Q: The target is a B30.2/SPRY domain-containing protein from Sauria.

Target sequence: LDTLPSELGTEWANPQVIISEDRKSARWDVTRTDVPHNPKRFKSSCCVLGCEGFTSGRHYWEVNVEDGGIWAIGVARGSVRRKIELKLTPEEGIWALQGDFGQYQALTSPVTALPLLCTPRRIRVFLDYERGEVEFFNADTKDSIFLFPSALFAGERIFPFFKVLLAQLTLDG

Starting minibinder: QHNFGPLPPKSQKRVASLQKQMAQKEREVFSALRKLYKSSSKKKRKQYRQKITRSNEQHALLYFEMLDQ

All structures and binding changes here are computed predictions, not laboratory measurements.

I need a binder at least as good as this one. Does the p.Asn56Ser variant clear that bar?

A: No, it is predicted to fall far short. Asn56, on the binder's second helix, hydrogen-bonds to target Gln16 and Trp28 and rests against Trp28 and Leu165. With serine, the binder cannot be placed reliably on the target, perhaps because the shorter side chain cannot reach those partners. The starting sequence remains the working design.

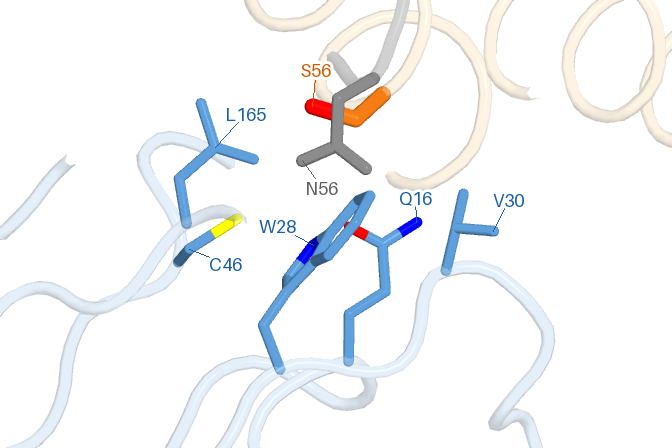
Binder p.Asn56Ser, with the old side chain gray, the new one orange, and target residues including Gln16, Trp28 and Leu165 blue. Here and below, any dashes link polar atoms that lie close in one sampled model; only those that persist from model to model count as bonds in the text.

Q: Does the p.Tyr63Phe variant bind more tightly than the working design?

A: No, predicted binding is essentially unchanged. Binder Tyr63 lies against target Pro15 and Thr33 and hydrogen-bonds to the Thr33 backbone. Phenylalanine gives up that bond but keeps the packing and also reaches target Val35, which may compensate. Tyrosine stays.

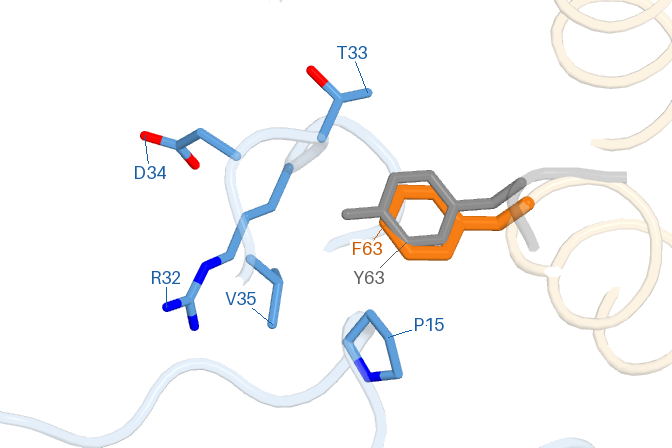
Binder p.Tyr63Phe beside target Pro15, Thr33 and Val35.

Q: Say we put p.Gln50Lys into the binder. Gain, loss, or no real change in binding?

A: No real change is predicted. Neither side chain makes a lasting contact with the target from this spot on the second helix, so the added charge probably has little to act on. The mutation is not kept.

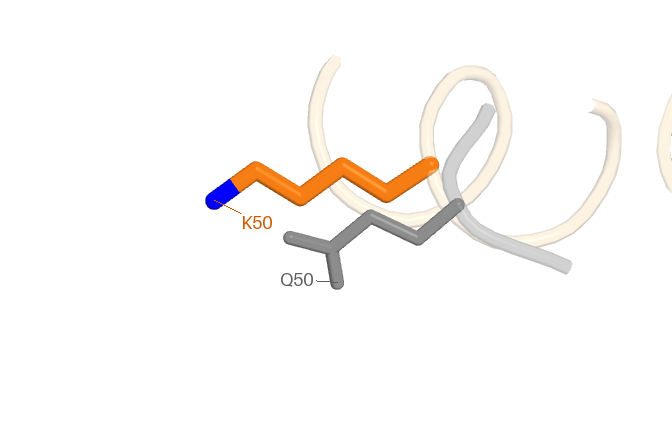
Binder p.Gln50Lys, with no target residue close enough to draw.

Q: Can you tell me whether p.His59Asn damages the interface?

A: No, it is predicted to benefit binding. Binder His59 hydrogen-bonds to target Gln16, whereas asparagine bonds to target Arg32, and an amide oxygen is a good acceptor for arginine. Elsewhere, binder Tyr63 loses contact with target Pro15, and binder Glu57 no longer sits near the like-charged target Glu85. Both the new bond and the eased repulsion may help. Asn59 joins the working design.

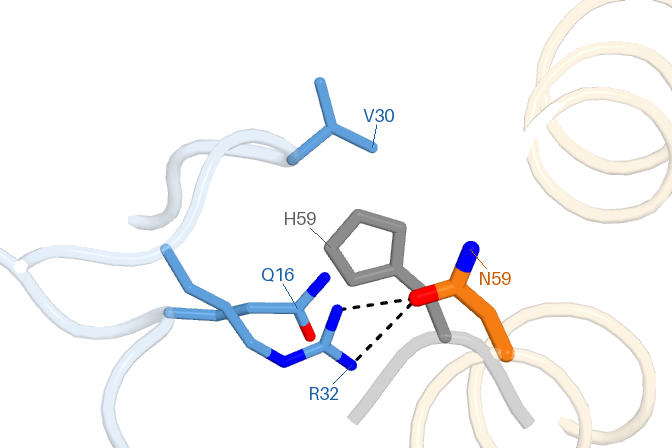
Binder p.His59Asn among target Gln16, Val30 and Arg32.

Q: Is the p.Asn56Ala variant at least as good as that updated design?

A: No, the prediction puts it far below. In the working design, Asn56 hydrogen-bonds to target Gln16 and touches target Leu165. Alanine's methyl group cannot form that bond and fills less space, which may explain why no dependable binding mode emerges.

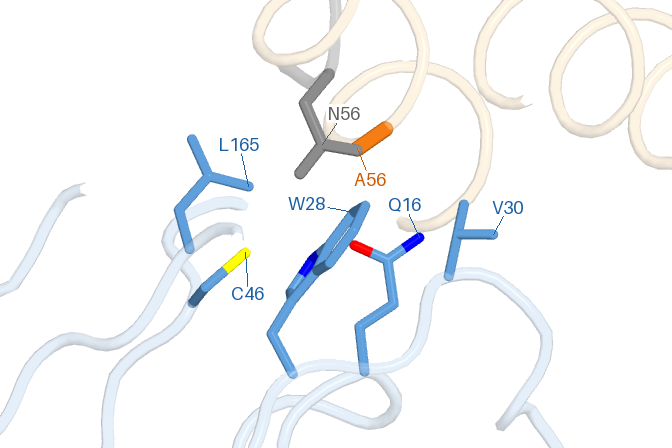
Binder p.Asn56Ala near target Gln16, Trp28 and Leu165.

Q: Does p.Asn56Thr make the binder hold the target more tightly?

A: No, modelled binding is much weaker, and the binder's placement is again uncertain. Threonine can hydrogen-bond, but it branches close to the backbone, and its hydroxyl probably cannot stand in for the amide that reaches target Gln16. The binder keeps Asn56.

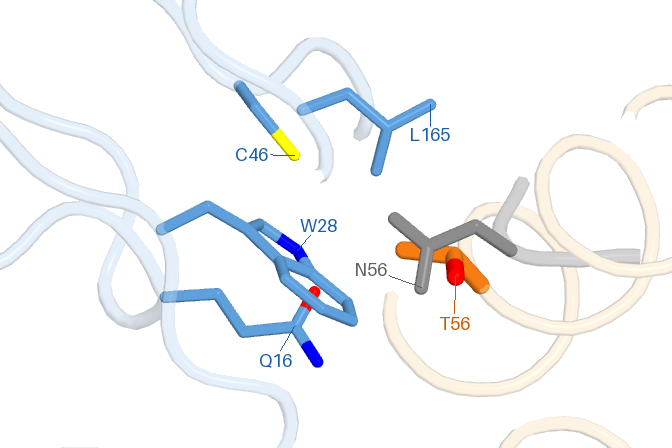
Binder p.Asn56Thr with target Gln16, Trp28, Cys46 and Leu165.

Q: Suppose the binder carries p.Ile52Arg. Gain, loss, or no real change?

A: A large predicted loss. Ile52, on the binder's second helix, nestles against target Phe101, Leu165 and Leu166. The arginine variant yields no convincing complex, plausibly because a long, charged side chain is costly to bury in that hydrophobic patch.

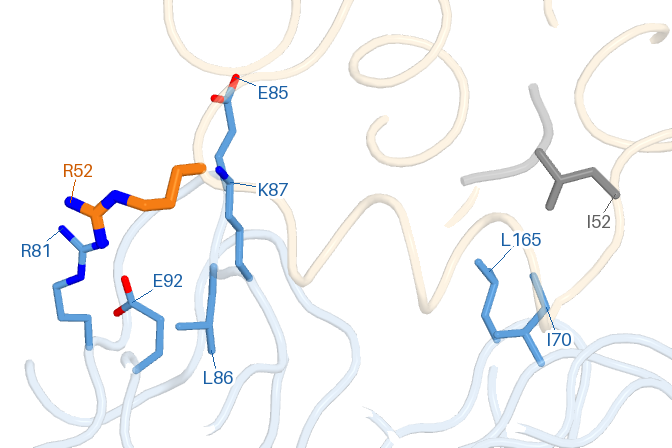
Binder p.Ile52Arg, overlaid on the earlier design's pose, with target residues including Ile70, Glu85, Leu86 and Leu165.

Q: Does p.Ala60Tyr harm the interface?

A: Yes, binding is expected to suffer badly. Binder Ala60 touches target Ser44. Tyrosine spreads across target Lys43, Ser44 and Ser45 and hydrogen-bonds to the backbone of both serines. Those added contacts do not explain the loss, though the ring may be too bulky for the site. The mutation is dropped.

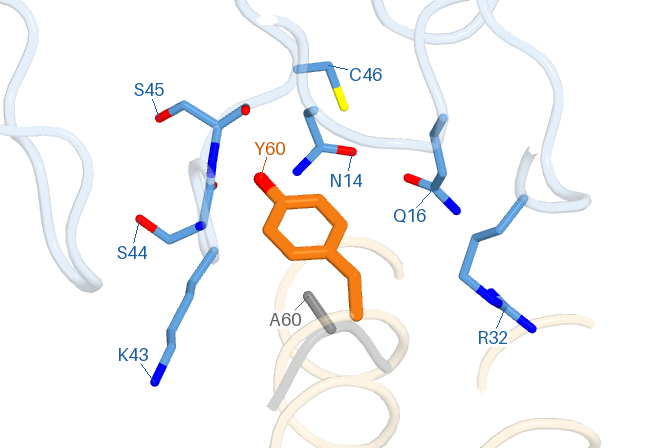
Binder p.Ala60Tyr beside target Lys43, Ser44 and Ser45.

Q: Does the p.Glu26Lys variant at least match the working design?

A: No, it is predicted to miss by a wide margin. Glu26, on the binder's first helix, leans on target Val30, and with lysine the complex has no trustworthy arrangement. The charge reversal may be responsible, but the glutamate shows no salt bridge to the target, so the cause is unclear.

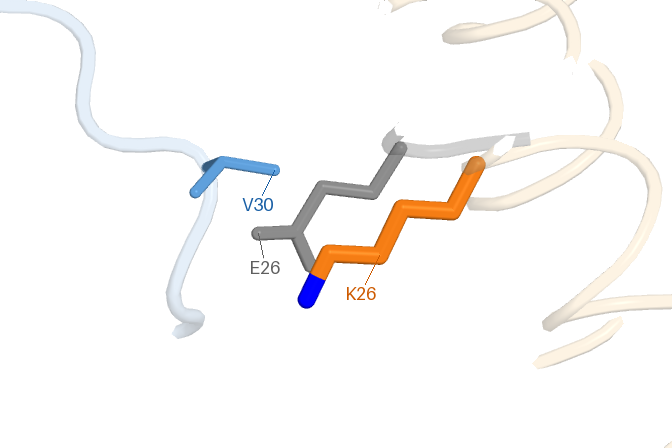
Binder p.Glu26Lys next to target Val30.

Q: Does the p.Ala60Asn variant bind more tightly?

A: Yes, predicted binding is much tighter. Where binder Ala60 only touches target Ser44, asparagine fits against target Gln16 and Ser44 and hydrogen-bonds to Gln16, Arg32 and the Ser44 backbone. An amide both donates and accepts hydrogen bonds, which seems to suit this polar site.

Its neighbours engage too: binder Glu57 bonds to target Ser45, the backbone of binder Asn59 bonds to target Arg32, and binder Leu61 meets target Ser44. The working design now carries Asn59 and Asn60.

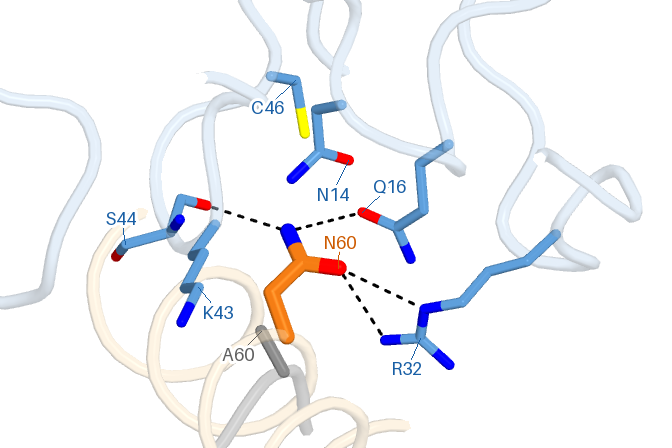
Binder p.Ala60Asn among target Gln16, Arg32 and Ser44.

Q: Say we introduce p.Tyr63Arg. Is that a gain, a loss, or neither?

A: A large loss, by the prediction. Binder Tyr63 now rests on target Pro15 and Arg32. Arginine still touches Arg32 but leaves the proline and brings positive charges together. The binder's second helix picks up contacts, including a salt bridge from Glu57 to target Lys163, while its Glu26, Phe30 and Leu33 part from target Val30, Trp28 and Phe101, respectively. Repulsion may be shifting the binder at the expense of its first helix.

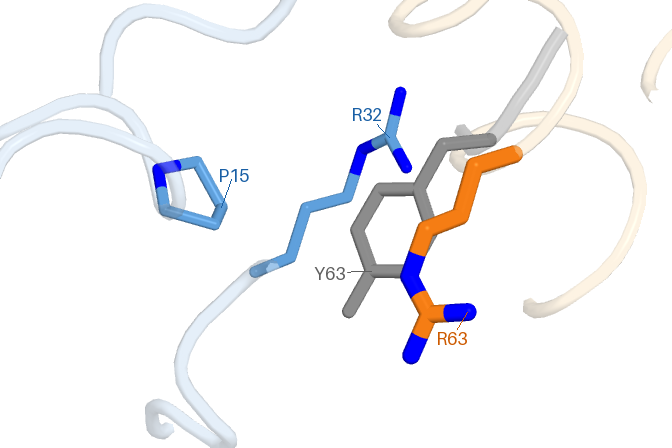
Binder p.Tyr63Arg with target Pro15 and Arg32.

Q: Would p.Asn56Leu damage the interface?

A: Yes, computed binding suffers greatly. Like binder Asn56, leucine sits against target Trp28 and Leu165, but it cannot hydrogen-bond to target Gln16. Binder Glu57 and Gln58 gain contacts with target Lys163 and Glu85, while binder Glu26 and Phe30 lose their packing. Since leucine is close to asparagine in size, filling the space appears insufficient without the amide.

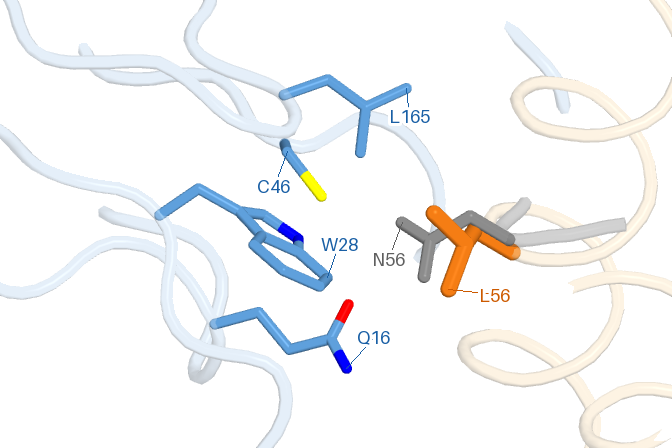
Binder p.Asn56Leu near target Gln16, Trp28 and Leu165.

Q: I need something no worse than the working design. Does p.Leu61His qualify?

A: Yes, it is predicted to match it. Binder Leu61 contacts target Lys43, Ser44 and Ile84. Histidine keeps only Ser44, adding a hydrogen bond to it, and binder Asn60 loses its packing against target Gln16. The trade appears even, so leucine stays.

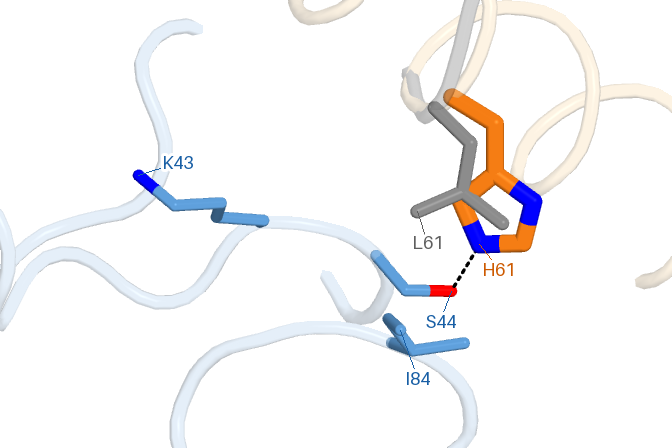
Binder p.Leu61His beside target Lys43, Ser44 and Ile84.

Q: Is binding tighter with p.Met22Asp?

A: No, it is predicted to be far weaker, with no well-defined bound position. Met22, on the binder's first helix, only grazes target Arg32, so its contacts do not account for the loss. Aspartate might seem a natural partner for arginine, but it is a poor helix former and could unsettle the binder itself.

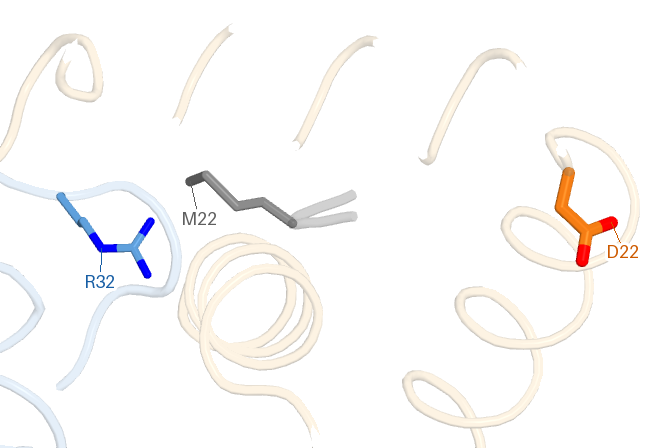
Binder p.Met22Asp, overlaid on the earlier design's pose, near target Arg32.

Q: And with p.Asn60Gln, is there a gain, a loss, or no real change?

A: A predicted loss. Glutamine preserves the hydrogen bonds to target Gln16 and Arg32 and adds another to target Asn14. However, the bond to the target's Ser44 backbone disappears, as does that between binder Glu57 and target Ser45. The longer side chain probably fits this loop less well, and the binder keeps Asn60.

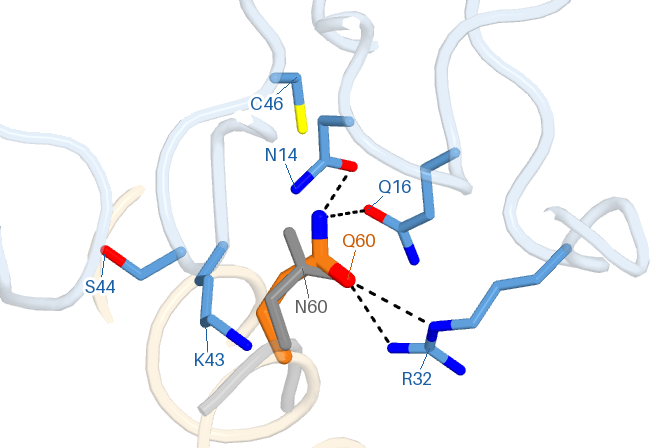
Binder p.Asn60Gln among target Asn14, Gln16, Arg32 and Ser44.

Q: Can you say whether p.Leu61Met hurts the interface?

A: No, binding is expected to hold. Methionine retains leucine's contacts with target Lys43 and Ser44 but not Ile84. Histidine also does without target Ile84, which suggests that contact matters little. The working design is unchanged.

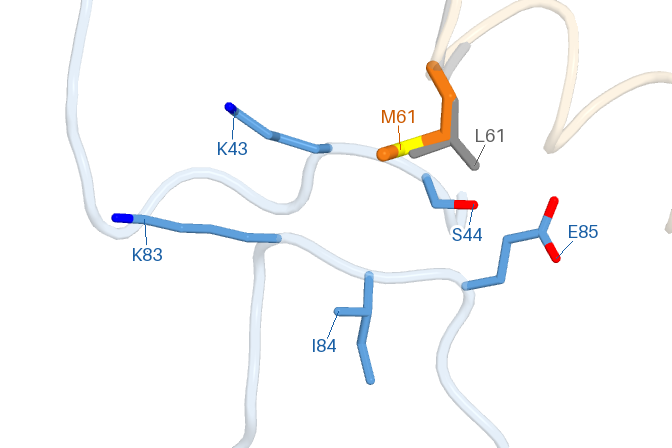
Binder p.Leu61Met with target Lys43, Ser44, Ile84 and Glu85.

Q: Does the p.Gln47Lys variant measure up to the working design?

A: Yes, the two are about level in predicted binding. Neither glutamine nor lysine engages the target consistently from this part of the second helix. The mutation is not carried forward.

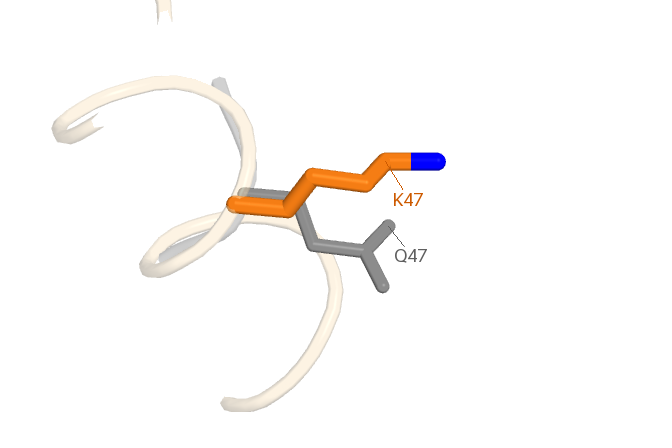
Binder p.Gln47Lys, with no target residue near enough to show.

Q: Does the p.Arg49Ser variant bind more tightly than the working design?

A: Yes, it is predicted to. Binder Arg49 forms a salt bridge with target Asp100 and lies along Asp100 and Phe101. Serine hydrogen-bonds to the same aspartate and still touches the phenylalanine, while binder Asn56 loses contact with target Trp28. The contacts alone do not explain the gain, but a short side chain may cost less to hold in place than a flexible arginine. Ser49 is kept.

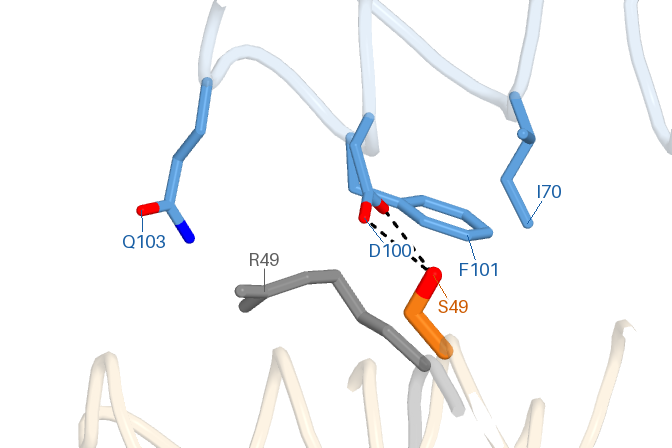
Binder p.Arg49Ser beside target Ile70, Asp100, Phe101 and Gln103.

Q: Which design ranks best overall?

A: The one combining p.Arg49Ser, p.His59Asn and p.Ala60Asn. Its predicted binding is far better than the starting design's, and its interface is modelled with confidence.

Final sequence: QHNFGPLPPKSQKRVASLQKQMAQKEREVFSALRKLYKSSSKKKRKQYSQKITRSNEQNNLLYFEMLDQ

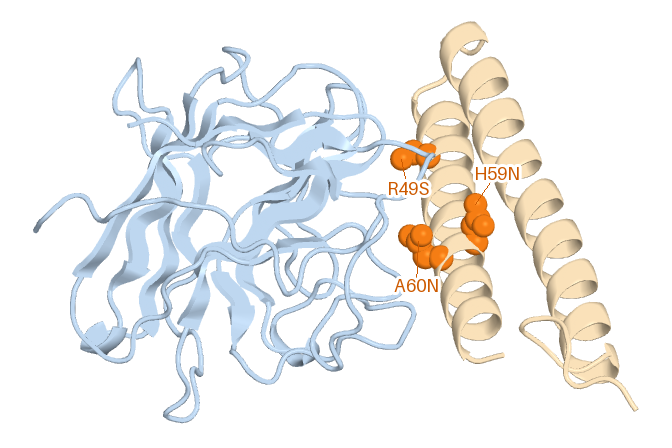
The whole final complex, with the target pale blue, the binder pale orange, and binder Ser49, Asn59 and Asn60 as orange spheres.

Q: What does this target want from a binder?

A: The predictions favor short amides on the second helix: binder Asn56 facing target Gln16, binder Asn59 facing target Arg32, and binder Asn60 linking both partners to the target's Ser44 backbone. Fit appears strict. Serine, alanine, threonine and leucine all do far worse at position 56, and asparagine outranks alanine, glutamine and tyrosine at 60.

They also favor hydrophobic cover nearby. Binder Ile52 sits on target Phe101, Leu165 and Leu166, with binder Leu33, Leu36 and Tyr37 around the same phenylalanine. Binder Phe30 covers target Trp28 and Val30, and binder Phe64 meets target Pro15 and Lys43, though of these binder positions only 52 is probed by a variant. Serine is preferred to arginine at binder position 49, opposite target Asp100, and tyrosine or phenylalanine serves at 63. Position 61 accepts leucine, histidine or methionine, and 47 and 50 tolerate lysine.

The predictions argue against arginine at binder position 52, in the hydrophobic patch, or at 63, beside target Arg32. They also disfavor lysine at 26 and aspartate at 22 on the binder's first helix, even though those positions make little contact with the target.